The binder covered a surface of peptide-methionine (S)-S-oxide reductase from Flavobacteriaceae that mixed aromatic and sulfur-containing side chains with charged ones, spread over several helices and loops. The starting design, a 90-residue minibinder, met this surface mainly with helix 3 and partly with helix 1.

Target sequence: MKKVFKVGFGGGCHWCTEAVFMALKGVEKVEQGYISPKENPTNFSEAVIVHYFPGVIELKDLVAVHLDTHRSTENHSMRNKYRSGIYYFKKSDKQTLVDIINEEQQNFDNPLITAILPFGAFKSSEERFHRYYFNDMEKPFCKTHIAPKIKLLKEKYAKHLSSSVL

Starting binder: SEEERKEILKEIDEKLKEVDKFYKDVMKQLKEKGLDTEENKKKMKKAYKKAKSEIKKIKKNIDNVFEAKVQLKEADYAFNVVAISLLAQQ

Predicted structure:
């Protein structure tokens, strides 16, 4: 049996974040909702939990995609609602994420503001919101805010895209 | 249900207040960053007025509570994107 690993991502609207990760090969499922960090377990922010198969897609690839698909160098007043973060479930992943972020910084002119946080708790959004992009890609919201991110994946991350997206 | 309708109306009212607060905060941040040009202030005010108008229309025309929630989040996010874009200049 292939092992499935987990990692949380936040940084923008979780409808957009969900679509980005659902488009990737090696992602088993994406849980849409809200994540709080362990040190502040009631402080929820829009996020997803990505379940993935290491060996098909690696943590570094998921992080690279996340940093390119949200404004990961911009600290703005909306960060209370859209905390820029990567949430680890295993203690051993913390240093791995630190190393990945340090390497990724070389690809950005401004300092990355994405925090590496221990997972605390998860609240699922209403089921009817799940798979928002893929249920109706023609909505104006999807064309304006999600489709450009999918286009970026096709251009920079084609080898990681699911065949259903290509 | 009538309980769901009352809840979404409360959520919409809270969002309208949040939009007002966010507008003021963004205008303050533009000034602090030296980005409060007349062009930027005009763009932000236009986005603010549009968000308020759209959210008020949702409040008046609730046919389906779930659709109202969807529309509310869509309008709020569109407003937030304009603010983020203006603050990210320079």
């Amino acid at each position: 049996m292939k092992k499935v690993f987990k990692v949380g991502f936040g940084g923008g609207c979780h409808w957009c974040t969900e679509a980005v990760f659902m488009a990737l090969k090696g992602v088993e499922k994406v849980e849409q909702g809200y994540i709080s960090p362990k040190e502040n377990p009631t402080n929820f922010s829009e996020a997803v939990i990505v379940h993935y198969f290491p060996g098909v897609i690696e943590l570094k690839d998921l992080v690279a995609v996340h940093l390119d698909t949200h404004r990961s160098t911009e600290n703005h007043s909306m960060r209370n609602k859209y905390r820029s973060g990567i949430y680890y479930f295993k203690k051993s992943d913390k240093q791995t994420l630190v190393d990945i972020i340090n390497e990724e910084q070389q690809n950005f002119d401004n300092p990355l503001i994405t925090a590496i946080l221990p997972f605390g708790a998860f609240k699922s959004s209403e089921e009817r919101f799940h798979r928002y992009y893929f249920n109706d890609m023609e909505k104006p919201f999807c064309k304006t805010h999600i489709a450009p991110k999918i286009k970026l994946l096709k251009e920079k991350y084609a080898k990681h895209l699911s065949s259903s997206v290509l | 249900s009538e309980e769901e309708r009352k809840e979404i109306l409360k959520e919409i009212d809270e969002k309208l207040k949040e939009v007002d607060k966010f507008y003021k905060d963004v205008m303050k941040q533009l000034k602090e960053k030296g980005l409060d040009t007349e062009e930027n202030k005009k763009k932000m005010k236009k986005a603010y007025k549009k968000a308020k108008s759209e959210i008020k229309k949702i409040k008046k025309n609730i046919d389906n509570v779930f659709e109202a929630k969807v529309q509310l989040k869509e309008a709020d996010y569109a407003f937030n994107v304009v603010a983020i874009s203006l603050l990210a200049q320079q």

All structures and binding effects described here were computed, and would have to be confirmed by experiment. Each mutant carried one substitution in the binder and was compared with the parent, the best design at that point.

## Mutant 1: Val70Thr

Val70, in helix 3, packed against target Trp15 and Phe129. Replacing it with threonine was predicted to improve binding, and the mutant became the parent. Thr70 only grazed those two residues and the target's Tyr132 and Lys139. A hydroxyl may suit this partly polar edge, although no new hydrogen bond explained the gain.

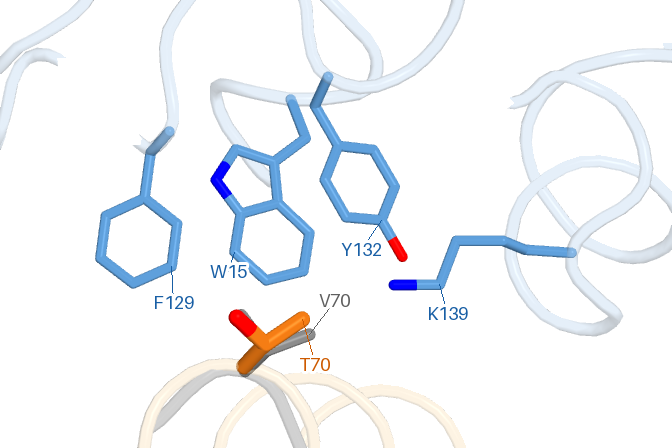
Val70Thr beside target Trp15, Phe129, Tyr132 and Lys139, with the old side chain gray, the new one orange and target residues blue. The close-ups each come from a single predicted structure, whose polar contacts are dashed; the discussion ignores those that don't recur across predictions.

## Mutant 2: Asn80Phe

Asn80 of helix 3 rested against target Met78. With phenylalanine in its place, the mutant ranked far lower and was discarded. No reliable bound structure emerged, so the cause was uncertain; the larger ring may not have fitted this parent's interface.

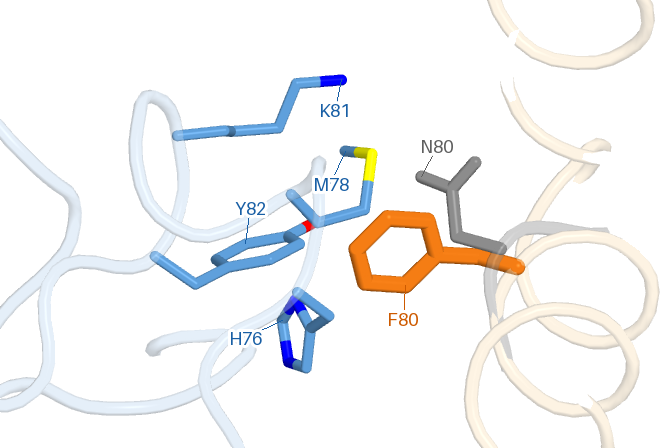
Asn80Phe overlaid on the parent's pose, with target His76, Met78, Lys81 and Tyr82.

## Mutant 3: Lys73His

Lys73, also in helix 3, lay against target Trp15 and formed a salt bridge with target Glu46. Predicted binding was weaker with histidine, so the parent was retained. His73 touched the target's Cys13 and Trp15 and hydrogen-bonded to Glu46, which apparently did not repay the lost charge pair in this setting.

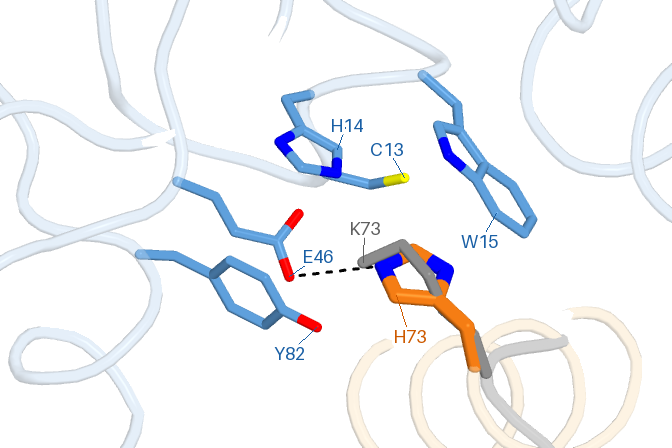
Lys73His with target Cys13, His14, Trp15, Glu46 and Tyr82.

## Mutant 4: Glu74Asp

The binder's Glu74, in helix 3, packed against target Trp15 and Phe141, hydrogen-bonded to Tyr132 and paired with Lys139. Shortening it to aspartate was predicted to be strongly deleterious, and glutamate was kept. The complex could not be modelled with confidence. Because the charge was conserved, glutamate's extra methylene was probably needed to reach its polar partners.

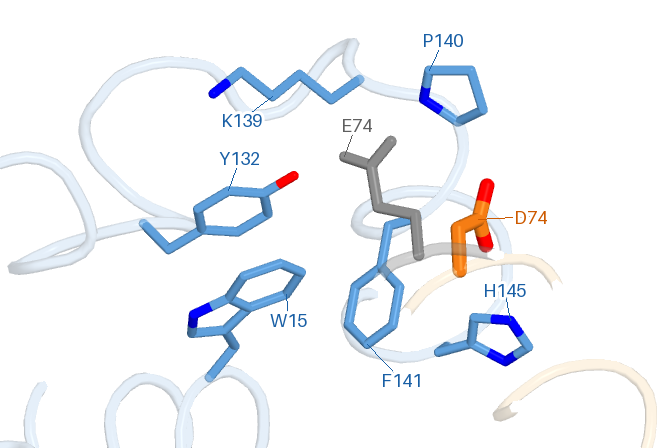
Glu74Asp among target Trp15, Tyr132, Lys139, Pro140, Phe141 and His145.

## Mutant 5: Phe66Asp

Phe66 of helix 3 lay across target Arg128 and Phe129. Aspartate was expected to reduce affinity and was not adopted. Asp66 formed a salt bridge with Arg128 but lost Phe129, while binder Lys69 came close to the like-charged Arg128. Binder Glu18 also lost its salt bridge to target Lys81. Aromatic packing seemed more valuable here than an added charge pair.

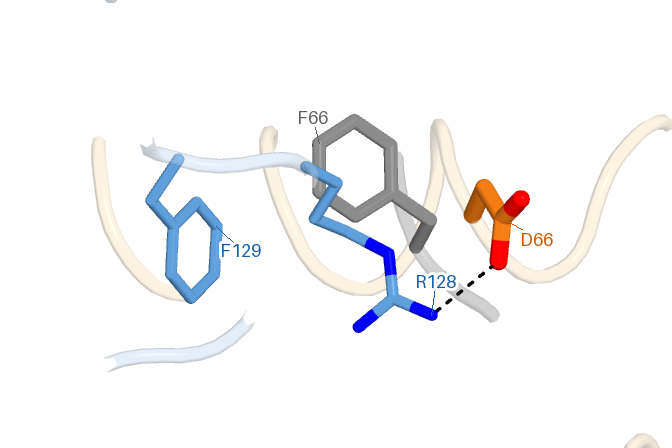
Phe66Asp next to target Arg128 and Phe129.

## Mutant 6: Phe22Arg

From helix 1, Phe22 contacted target Met78. Changing it to arginine was predicted to be neutral, leaving the parent in place. Arg22 still packed against Met78, presumably through its aliphatic stem, which suggested that this contact did not require a ring.

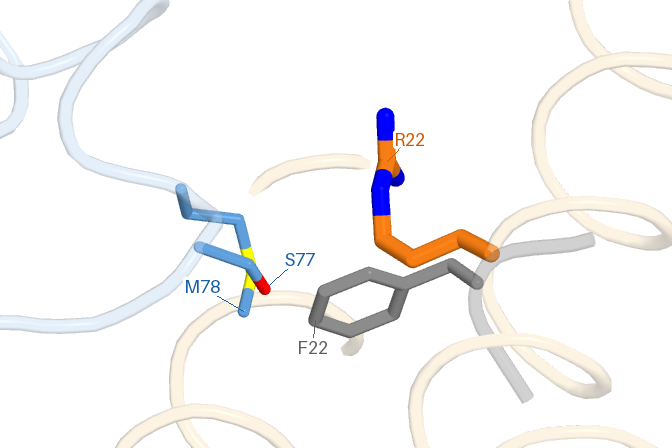
Phe22Arg near target Ser77 and Met78.

## Mutant 7: Glu4Tyr

Glu4, early in helix 1, had no persistent contact with the target. The tyrosine mutant ranked lower and was dropped. Tyr4 made no persistent contact either. The salt bridge between binder Glu18 and target Lys81 disappeared, but the neutral Phe22Arg had lost it too, so the contacts offered no clear explanation.

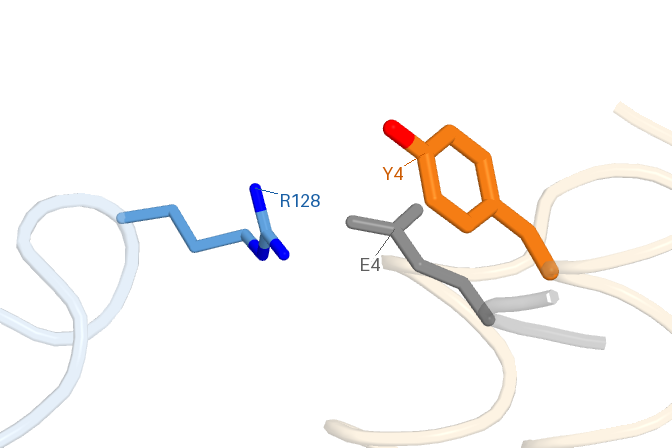
Glu4Tyr shown with target Arg128.

## Mutant 8: Ile84Asp

Ile84, toward the end of helix 3, packed against target Arg71, His76 and Met78. Aspartate was expected to enhance affinity and was carried forward. Asp84 stayed against His76 and Met78 and gained a hydrogen bond to His76, although binder Phe22 lost contact with Met78. A carboxylate probably suited this basic, polar patch better than a hydrocarbon did.

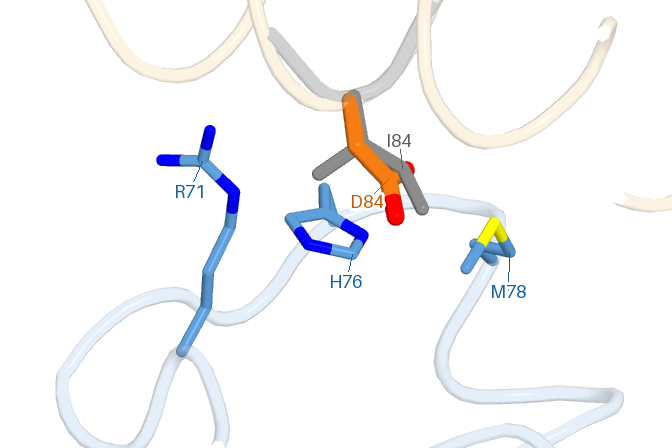
Ile84Asp facing target Arg71, His76 and Met78.

## Mutant 9: Ala88Gly

Near the binder's C terminus, Ala88 touched the target's Glu74. Glycine left predicted binding essentially unchanged, and alanine stayed. Gly88 only brushed target Glu74 and His76, while binder Leu87 settled against His76, perhaps offsetting the missing methyl group.

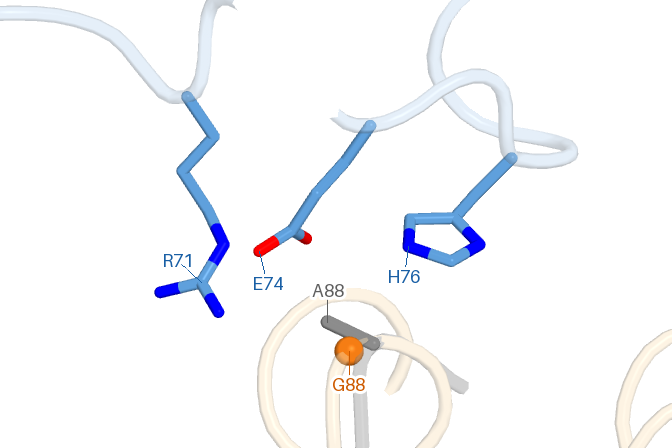
Ala88Gly with target Arg71, Glu74 and His76.

## Mutant 10: Lys73His

In the parent that now carried Asp84, Lys73 still touched target Trp15 and paired with Glu46. Histidine was predicted to be beneficial in this background and joined the parent. His73 made the same contacts as in mutant 3 and also packed against Glu46. Binder Phe22, Tyr77 and Asn80 gained contacts with target Ser77, Met78 and Tyr82, respectively. The two parents differed only at position 84, so Asp84 may have seated the helix in a way that favored the imidazole.

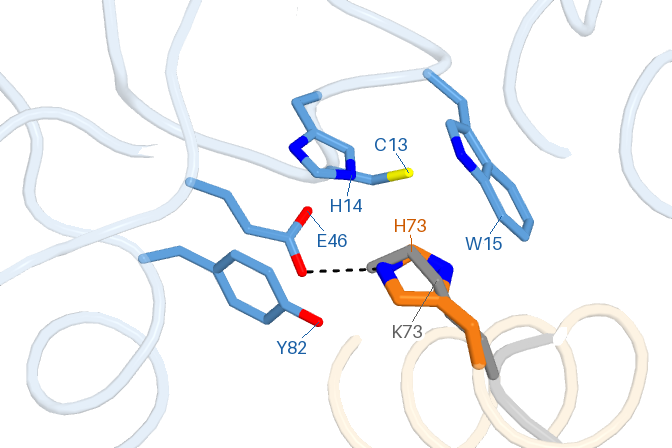
Lys73His in the Asp84 background, with target Cys13, His14, Trp15, Glu46 and Tyr82.

## Mutant 11: Val26Ile

Val26 of helix 1 made only glancing contact with target Ser77. The isoleucine mutant ranked about level with the parent and was not taken further. Ile26 was just as marginal, its extra carbon apparently finding nothing to pack against.

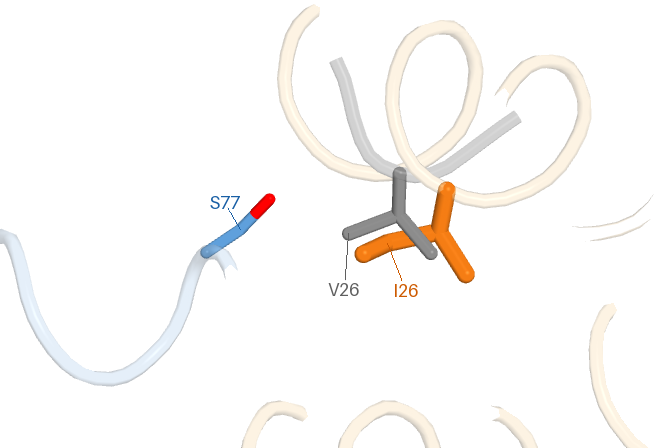
Val26Ile beside target Ser77.

## Mutant 12: Asn80Phe

Asn80 by now lay against both Met78 and Tyr82 of the target. Predicted binding was stronger with phenylalanine, and this mutant became the parent. Phe80 packed against target Lys81 and Tyr82, while target Met78 exchanged binder Tyr77 and Asp84 for Phe22, Asp25 and Val26 of helix 1. This rearrangement may have made room for the ring. The contrast with mutant 2 could have reflected Asp84, His73 or both.

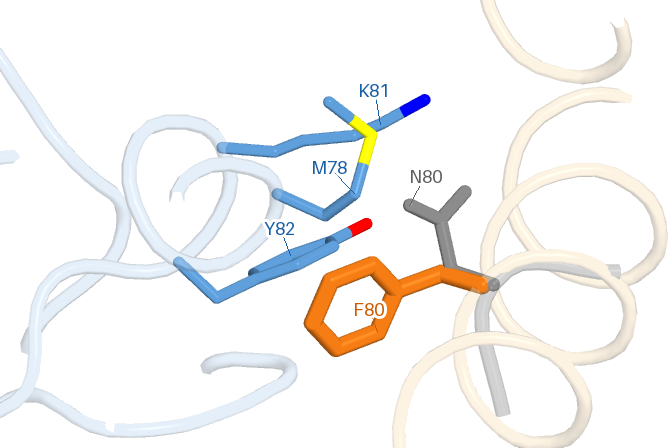
Asn80Phe with target Met78, Lys81 and Tyr82.

## Mutant 13: Asp84Ala

In the current parent, Asp84 formed salt bridges with target Arg71 and Arg79 as well as packing against and hydrogen-bonding to His76. Alanine was predicted to impair binding severely and was rejected. No dependable pose was obtained, plausibly because a methyl group could neither supply these polar bonds nor pack as isoleucine once had.

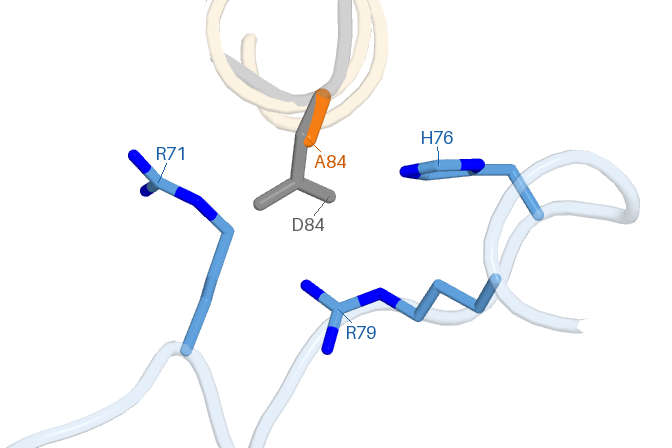
Asp84Ala overlaid on the parent's pose, with target Arg71, His76 and Arg79.

## Mutant 14: Glu18Met

Glu18 of helix 1, originally paired with target Lys81, no longer held any lasting contact. Methionine was expected to reduce affinity, so the parent stood. Met18 did not engage the target either. Binder Phe80 traded target Lys81 for Met78, and binder Leu87 lost Met78, suggesting an indirect effect.

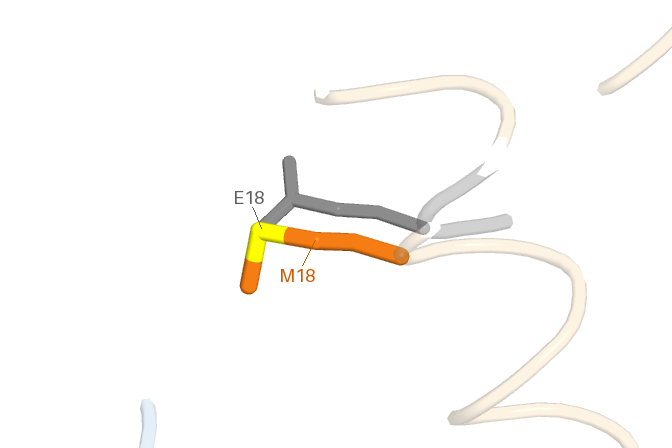
Glu18Met, with no target residue near enough to be drawn.

## Mutant 15: Asp84Val

This substitution placed valine at Asp84, the partner of target Arg71, His76 and Arg79. The mutant ranked far lower and was set aside. Its binding mode could not be predicted reliably. Although the similar isoleucine had been tolerated in earlier parents, the remodelled interface appeared to depend on the carboxylate.

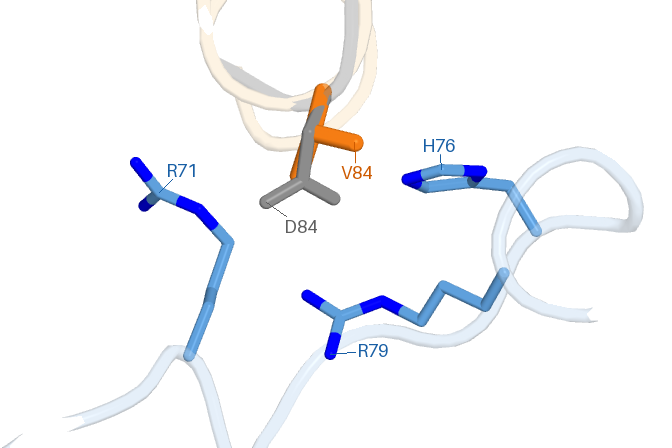
Asp84Val overlaid on the parent's pose, with target Arg71, His76 and Arg79.

## Final design and target preferences

The best design was mutant 12, carrying Val70Thr + Lys73His + Asn80Phe + Ile84Asp. It ranked far higher than the starting design, and its interface was modelled with confidence.

Final binder: SEEERKEILKEIDEKLKEVDKFYKDVMKQLKEKGLDTEENKKKMKKAYKKAKSEIKKIKKNIDNVFEAKTQLHEADYAFFVVADSLLAQQ

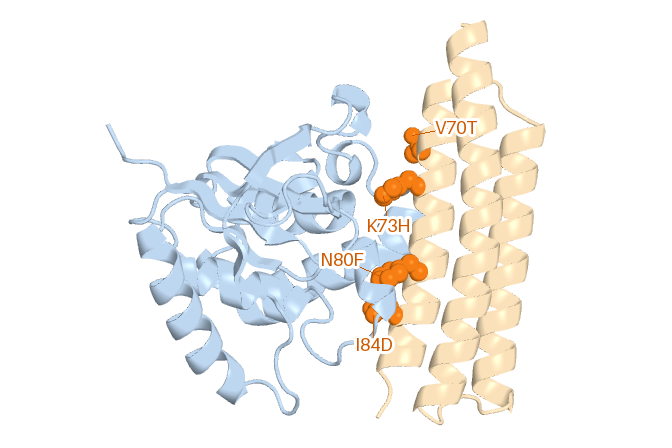
The final complex, with the target pale blue, the binder pale orange and side chains that differ from the start as orange spheres.

The predictions favored a binder anchored through helix 3 by two acidic residues: a full-length glutamate at 74 for target Tyr132 and Lys139, and aspartate at 84 for target Arg71, His76 and Arg79. They also favored an aromatic ring at 66 against target Arg128 and Phe129, and threonine at 70 beside target Trp15. Histidine at 73, facing target Glu46, and phenylalanine at 80, against target Lys81 and Tyr82, helped only in later parents that carried Asp84. Binder Tyr77 packed broadly against the target, including Cys13, Tyr82, Phe141 and His145, but was never varied.

Binder positions 22, 26 and 88 tolerated the substitutions tried. The predictions argued against shortening binder Glu74, putting small nonpolar residues at 84, trading Phe66 for an acid, or assuming that glutamates without direct contacts, as at 4 and 18, could be replaced freely.